Interviewer: The target is a DUF3291 domain-containing protein from unclassified Acidobacteriota, possibly one domain of it: MTHISATRLHVRSKLYFLQFQIYVLRCWLQLKRSKGFRGGILGGDAQGGAWTITLWDSDADMRAFRNSGAHRGAMPHLLNWCDEASYAHWTAEAPAIPSMEEAHQRVSTSGKISKVNHPSAAQAAGRTVSEGLPRVGLTLKPRA

The starting antibody Fv, its heavy (HC) and light (LC) chains each numbered sequentially, is: VH: QVQLQESGAEVMKPGASVKISCKATGYTFKKSVIEWVKQRPGHGLEWIGEIYSINGETYYNEKFKGKATFTADTSSNTAYMQLSSLTSEDSAVYYCARTHKKKIYWGQGTTLTVSS VL: DIELTQSPATLSVTPGDSVSLSCRASQSIYYSLHWYQQKSHESPRLLIKYANALESGIPSRFSGSGSGTDFTLSINSVETEDFGMYFCQQSQKRPRTFGGGTKLEIK

Folding the sequences together gives this model.
């Protein structure tokens, strides 16, 4: 079984954008070396939301990535930088990257809100995605 | 249990204004989206717009801009929709619907009759 | 605005029959299509969200399918309590829009 994670983050101000991009890059480098990582996508939506979809051999491998290195170090800052944060986790029989349509549907129907310090009105109401479909920006591959 | 109670039926003259209330009981009104929907026989359901109760942010269907105005009062857990410059076209049942964390609850509807 | 066209306008059936209701969007709304039931003199009741996700408390005889522009609500073995109006609604773009409805009535 392949474990899939989709996350959407929206940065609340242009003031944090450069810092956010630096952490995205550092998390990307960590991700490429992470045990059980099988590929993913970075994307964006029309409201400026940043989408990350990752494929894992196990839920434990995914959690180990989240709780270590640059990603762990980024978490306190993301609480302040973002006004929207949501995610969905699911499984599939084959290790195929889902379409953005599927990722959007998963977050919309069964997605969960992650805490942020300065929630938007939509985040406070529990809306997990904005209008519109995200587009693929970059495909992520594990290190060989 | 979350319940929405709308204000009672109204009979109004053309040119008047009316304010329909939508009172929530239960938890978490201040972290809600309140949506308003118009239903007329033969015209189906029309989305009027929405308001976020936490900060008063609103989005209106262009057809209802200038006609409908939303407010929310978190201290009374009540959302309001004011309809101005009433005409016979405004005669309808008006619903409020509250959404929080992917659950939606509907009010019972408010019948508005505008007669000349 | 995104238009939703429902068909047929009326379905006359006997309890126990299985039926399908169609909703067609004027442009792709991907999976952002929701189904409501409305009985006479009652508020709308959400049945299906995001094309195929059954709302909690809704009987499993209801199911939804489709994506893009073509969507179907299916009722397996209609019961007497299922008669009424059925509306589709899209949430892909503001303004939200509704279909014209399908009336499910006893034959």
């Amino acid at each position: 079984m392949t474990h899939i994670s989709a996350t959407r983050l929206h940065v609340r101000s242009k003031l944090y954008f450069l810092q956010f991009q630096i952490y995205v890059l550092r998390c990307w480098l960590q991700l490429k070396r992470s045990k059980g990582f099988r590929g993913g996508i970075l994307g964006g939506d029309a409201q400026g939301g940043a989408w990350t979809i990752t494929l894992w051999d196990s839920d434990a491998d995914m959690r180990a990535f989240r709780n270590s290195g640059a990603h762990r170090g980024a978490m306190p800052h993301l609480l302040n930088w973002c006004d929207e944060a949501s995610y969905a986790h699911w499984t599939a029989e084959a290790p195929a990257i889902p379409s953005m349509e599927e990722a959007h549907q998963r977050v919309s129907t069964s997605g969960k809100i992650s805490k942020v310090n300065h929630p938007s009105a939509a985040q406070a109401a529990g809306r997990t995605v904005s209008e519109g479909l995200p587009r693929v920006g970059l495909t992520l591959k594990p290190r060989a | 249990q979350v319940q929405l109670q709308e204000s009672g039926a109204e009979v109004m003259k053309p040119g008047a204004s009316v304010k329909i209330s939508c009172k929530a009981t239960g938890y978490t009104f201040k972290k809600s989206v309140i949506e308003w929907v118009k239903q007329r026989p033969g015209h189906g359901l029309e989305w009027i717009g929405e308001i976020y109760s936490i900060n008063g942010e609103t989005y209106y269907n262009e057809k209802f801009k200038g006609k409908a105005t939303f407010t929310a009062d978190t201290s009374s857990n009540t959302a309001y929709m004011q309809l101005s410059s009433l005409t016979s076209e405004d005669s309808a049942v008006y619903y409020c619907a509250r959404t929080h964390k992917k659950k939606i609850y509907w009010g019972q509807g408010t019948t508005l009759t505008v007669s000349s | 605005d995104i238009e939703l066209t429902q068909s047929p306008a009326t379905l006359s059936v006997t309890p126990g029959d299985s039926v399908s209701l169609s909703c067609r969007a004027s442009q792709s709304i991907y999976y952002s299509l929701h189904w409501y039931q409305q009985k006479s003199h009652e508020s709308p009741r959400l049945l299906i969200k995001y094309a195929n996700a059954l709302e909690s408390g809704i009987p499993s005889r209801f199911s939804g399918s489709g994506s893009g522009t073509d969507f179907t609500l299916s009722i397996n073995s209609v019961e007497t309590e299922d008669f009424g109006m059925y509306f589709c609604q899209q949430s892909q773009k503001r303004p939200r829009t509704f279909g014209g409805g399908t009336k499910l009535e006893i034959k």

Designer: Every structure and binding outcome here is a computed prediction, with no laboratory measurement behind it.

Interviewer: Characterise the predicted outcome of HC K31F with LC Y30K/Y31H.

Designer: Impaired binding. HC Phe31 touches target Ala124, as the lysine does. Both LC positions lose target Glu101, while LC His31 gains a hydrogen bond to target Gln105. These mixed changes single out no swap, and the starting design stays.

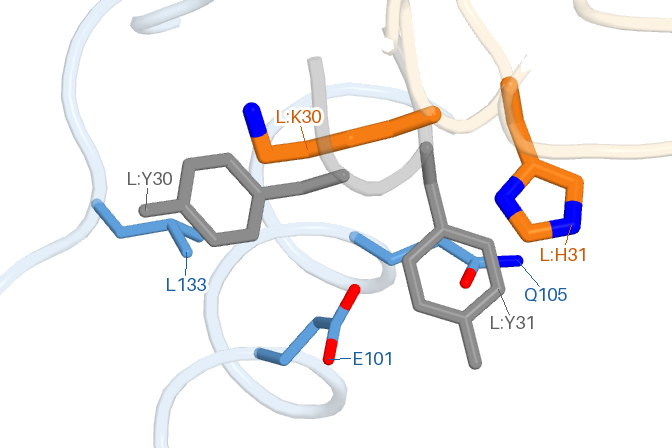
LC Y30K/Y31H near target Glu101, Gln105 and Leu133, with old side chains gray, new ones orange and target residues blue. The close-ups each come from a single predicted structure, whose polar contacts are dashed; the text goes by what most predictions agree on, which may be fewer bonds.

Interviewer: Is HC Y52F expected to keep, gain or lose binding?

Designer: Likely to keep it. The ring still lies against target Ala121 and Ala122, loses Ala125, and touches Arg127 without the tyrosine's hydrogen bond. The hydroxyl seems dispensable, but the swap isn't adopted.

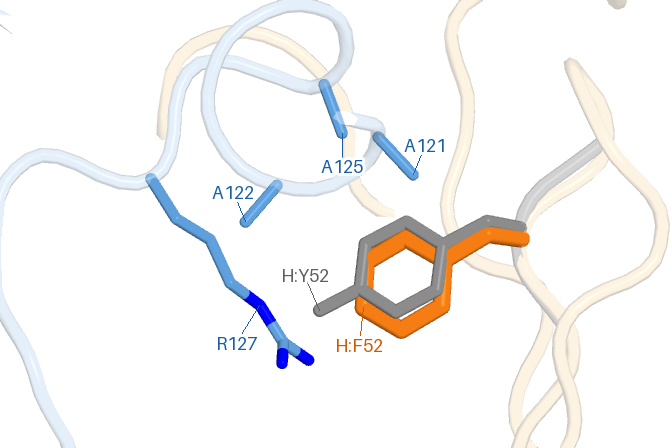
HC Y52F with target Ala121, Ala122, Ala125 and Arg127.

Interviewer: Would HC T99E with LC Y31H bind better or worse in the model?

Designer: Better, and both swaps carry forward. HC Thr99 only grazes target Ala125, whereas glutamate forms a salt bridge with target Arg127. HC Glu35 joins in, and with HC Glu50 already there, acids surround that positive charge. LC His31 gives up target Glu101 but hydrogen-bonds to His104 and the Gln105 backbone. Either swap could contribute.

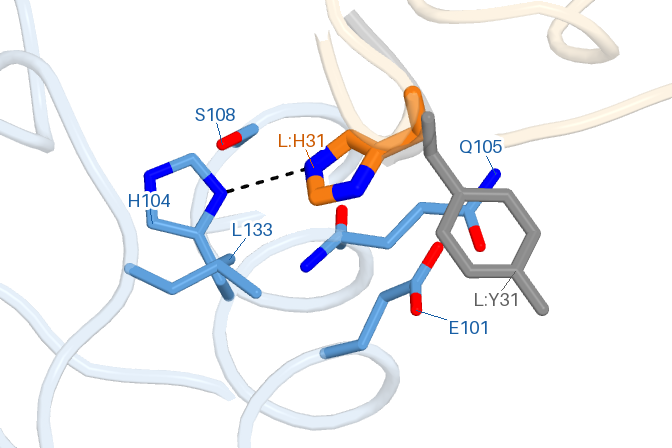
LC Y31H with target Glu101, His104, Gln105 and neighbours.

Interviewer: Does HC E99Y with LC H31E/N52D weaken or strengthen predicted binding?

Designer: It weakens it greatly. HC Tyr99 touches target Arg127 but cannot form the salt bridge. LC Glu31 keeps the hydrogen bond to target His104 and loses the one to the Gln105 backbone, while LC Asp52 loses asparagine's bond to Gln105. The lost polar contacts probably add up.

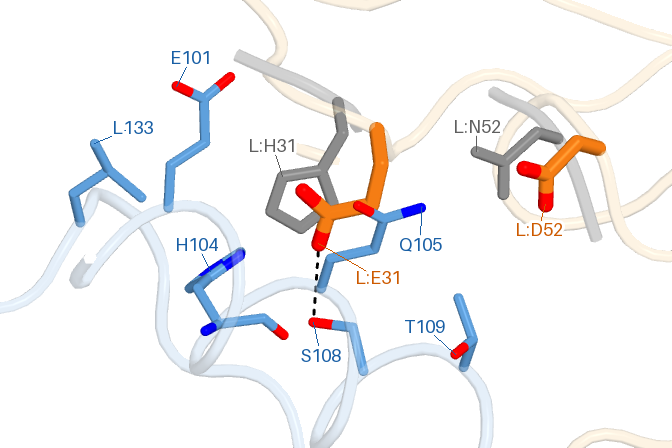
LC H31E/N52D with target His104, Gln105 and neighbours.

Interviewer: Does LC Q92L make this a weaker binder in the predictions?

Designer: Stronger, in fact, so it joins the best design so far. The glutamine only brushes target Glu131 and Gly132. Leucine settles against Gly132, and their backbones form a hydrogen bond. That bond needs no particular side chain, so I infer that leucine helps seat the loop. The gain comes despite LC Arg96 losing its salt bridge to target Glu131.

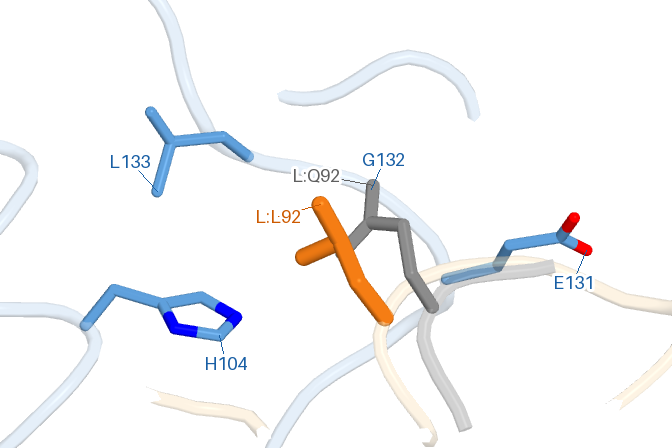
LC Q92L with target His104, Glu131, Gly132 and Leu133.

Interviewer: Hypothetically, would LC H31S/R96Q make binding worse or better?

Designer: Neither, by prediction, and the pair isn't kept. LC Ser31 still touches target Gln105 but loses histidine's hydrogen bonds. LC Gln96 removes a positive charge from beside target Arg127. A loss and a relief may cancel, or both may matter little.

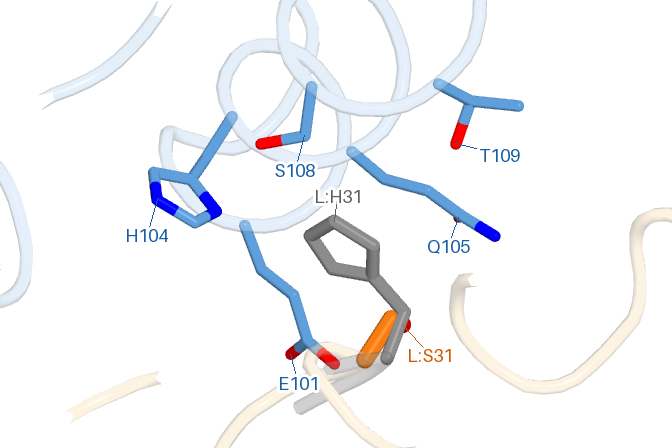
LC H31S with target His104, Gln105 and neighbours.

Interviewer: What outcome is computed for HC Y52A with LC S32G?

Designer: Impaired binding. HC Ala52 reaches only target Ala121, giving up Ala122 and the hydrogen bond to Arg127. LC Gly32 loses serine's faint contact with target His104, and LC Leu92 loses its backbone bond. Since phenylalanine is tolerated at HC 52, I suspect the missing ring more than the hydroxyl, though the glycine may also cost something.

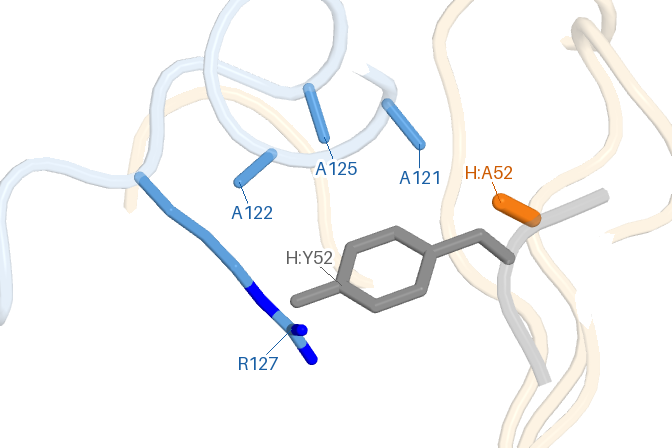
HC Y52A with target Ala121, Ala122, Ala125 and Arg127.

Interviewer: Should we expect HC N55M/E99Y to keep, gain or lose binding?

Designer: Likely to lose it. HC Met55 makes fuller contact with target Ala121 than asparagine does, but HC Tyr99 again forfeits the salt bridge to target Arg127. HC Lys102 also shifts its packing from target Thr128 to Thr109. Both trials with Tyr99 fall back, which suggests the charge matters, although neither isolates it.

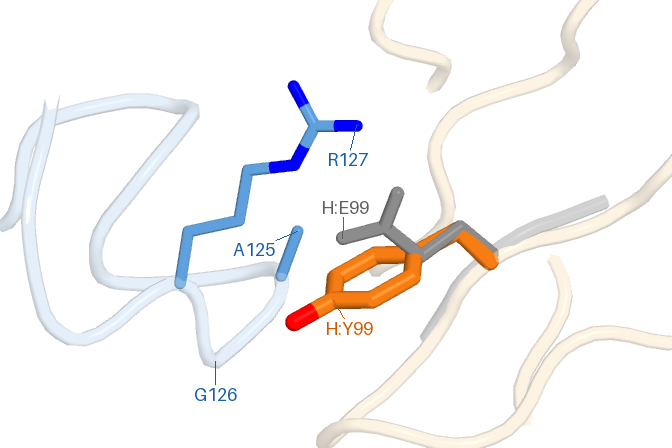
HC E99Y with target Ala125, Gly126 and Arg127.

Interviewer: Would HC Y52F/H100L with LC Y30S bind better or worse than the best design so far?

Designer: Better, as modelled, and all three carry forward. HC His100 hardly reaches target Ala124 and Ala125, while leucine rests against Ala125, a nonpolar match for its methyl group. HC Phe52 keeps target Ala121 and Ala122 without the Arg127 bond. LC Ser30 keeps target Leu133 and releases Glu101. Y52F alone is neutral earlier, so the other swaps are likelier contributors.

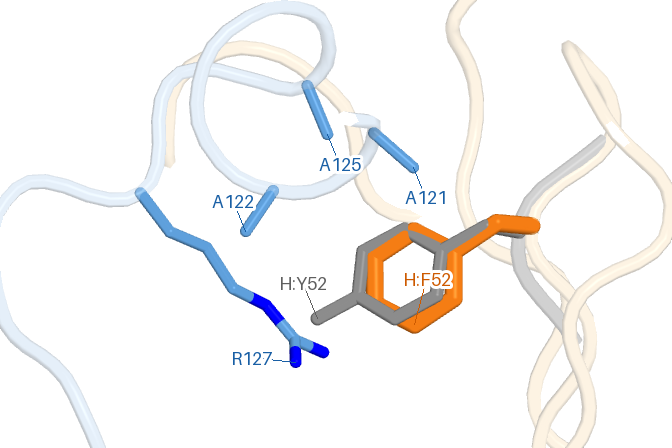
HC Y52F with target Ala121, Ala122, Ala125 and Arg127.

Interviewer: Does HC N55S with LC L92Y/R96I weaken or strengthen computed binding?

Designer: It weakens it sharply, and the complex has no reliable predicted arrangement. Beforehand, HC Asn55 skims target Ala121, LC Arg96 sits near target Arg127, and LC Leu92 holds target Gly132 and now Leu133. Tyrosine might be too bulky there, but I have no dependable new contacts to check.

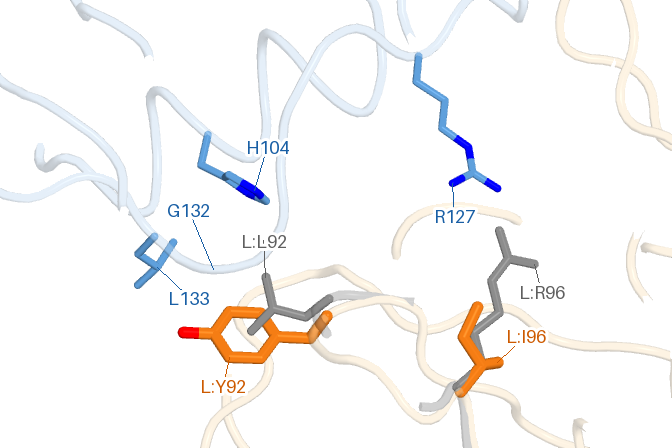
LC L92Y/R96I with target His104, Arg127, Gly132 and Leu133.

Interviewer: I wonder whether LC S32F/Y50D/R94M makes a weaker binder.

Designer: Yes, a much weaker one is predicted. LC Met94 keeps a backbone bond to target Glu131 but loses arginine's salt bridge. LC Asp50 trades ring packing against target Ser108 and Thr109 for hydrogen bonds. LC Phe32 reaches target His104 and Leu133, while LC Leu92 loses Leu133. The new contacts apparently fail to repay the lost ones.

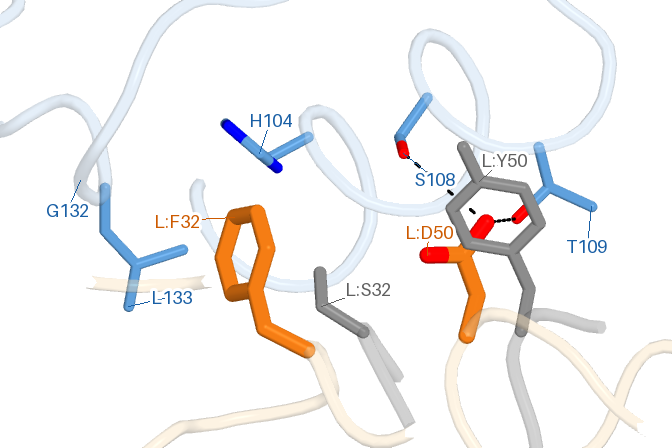
LC Y50D/S32F with target His104, Ser108, Thr109, Gly132 and Leu133.

Interviewer: Would LC H31Y/S32F make modelled binding worse or better?

Designer: Far worse. LC Tyr31 touches target Gln105 without histidine's hydrogen bond, and LC Phe32 presses against target His104, which serine scarcely meets. LC Tyr50 loses target Ser108, and HC Lys102 loses its packing against target Thr128. Both trials with Phe32 fare badly, so its bulk may displace neighbouring contacts.

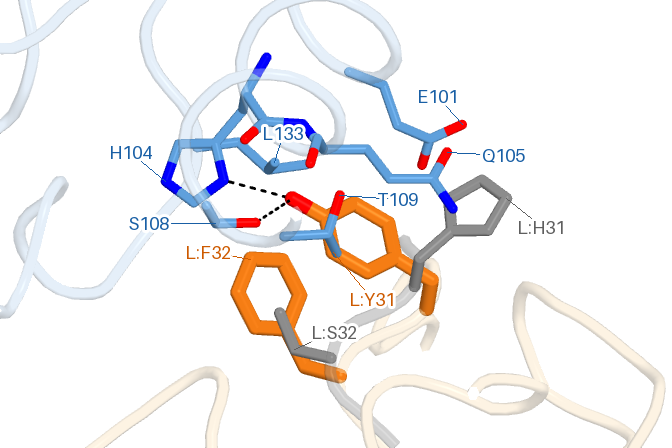
LC H31Y/S32F with target His104, Gln105, Ser108 and neighbours.

Interviewer: Characterise the predicted outcome of HC F52L with LC L92K.

Designer: Severely impaired binding, with no trustworthy placement on the target. The swaps remove the HC ring that covers target Ala121 and Ala122 and put a charge where LC Leu92 meets target Gly132 and Leu133. Disturbing two nonpolar contacts is a plausible cause, but their shares are unknown.

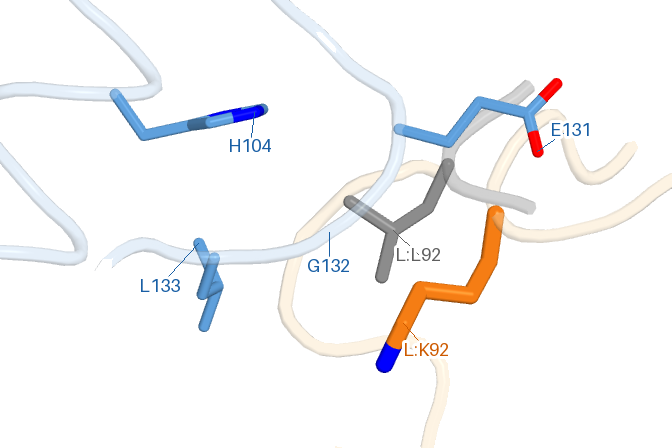
LC L92K with target His104, Glu131, Gly132 and Leu133.

Interviewer: Is HC K102T with LC R94N expected to keep, gain or lose binding?

Designer: Likely to lose it. HC Lys102 hydrogen-bonds to target Thr128 and the Ser108 backbone, whereas the shorter threonine makes no lasting contact. LC Asn94 keeps the backbone bond to target Glu131 but loses the salt bridge. Reach and positive charge go at both sites, and either loss could account for it.

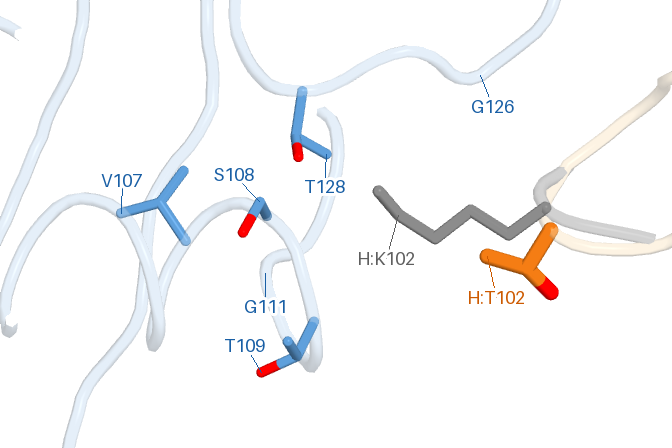
HC K102T with target Ser108, Thr128 and neighbours.

Interviewer: Would LC S28I/L92K/K93Y bind better or worse in the model?

Designer: Much worse. LC Ile28 loses serine's marginal contact with target Glu101. LC Lys92 and Tyr93 both let go of target Gly132, backbone bond included, and LC Arg94 loses its backbone bond and packing with target Glu131. The LC loop seems to come unseated, consistent with the other trials that replace Leu92.

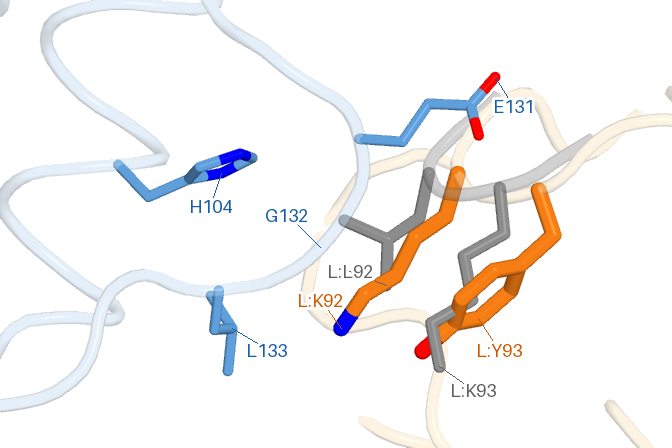
LC L92K/K93Y with target His104, Glu131, Gly132 and Leu133.

Interviewer: Which design comes out best overall?

Designer: The one with HC Y52F/T99E/H100L and LC Y30S/Y31H/Q92L. It is predicted to bind far better than the start, with a confidently modelled interface: VH: QVQLQESGAEVMKPGASVKISCKATGYTFKKSVIEWVKQRPGHGLEWIGEIFSINGETYYNEKFKGKATFTADTSSNTAYMQLSSLTSEDSAVYYCARELKKKIYWGQGTTLTVSS VL: DIELTQSPATLSVTPGDSVSLSCRASQSISHSLHWYQQKSHESPRLLIKYANALESGIPSRFSGSGSGTDFTLSINSVETEDFGMYFCQQSLKRPRTFGGGTKLEIK

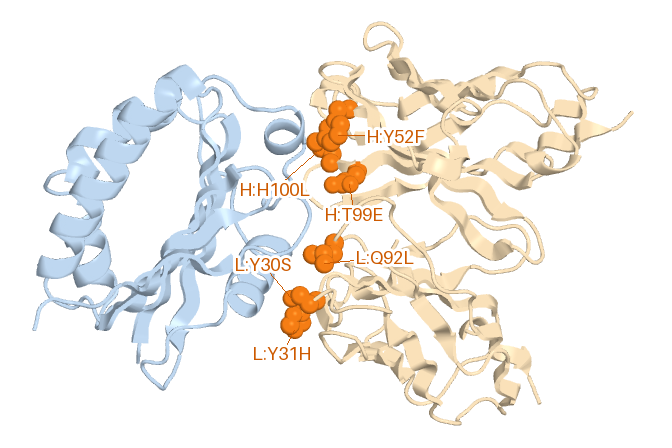
The final complex, target pale blue and binder pale orange, with side chains that differ from the start as orange spheres.

Interviewer: What does this target want from a binder?

Designer: The predictions favour acids around target Arg127, supplied by HC Glu35, Glu50 and Glu99. The target's helical Ala121, Ala122 and Ala125 suit nonpolar partners: an aromatic ring at HC 52 and leucine at HC 100. They also favour long, positive side chains at HC 102, reaching target Ser108 and Thr128, and at LC 94, pairing with target Glu131.

Leucine at LC 92, against target Gly132 and Leu133, is the only gain traced to a single swap. LC Tyr50 covers target Ser108 and Thr109, and LC His31 bonds to target Gln105, though that position appears more forgiving.

The predictions discourage tyrosine at HC 99, losing the ring at HC 52, phenylalanine at LC 32, lysine or tyrosine at LC 92, and removing the charges at HC 102 and LC 94. Those warnings all come from combined swaps, so each remains an inference.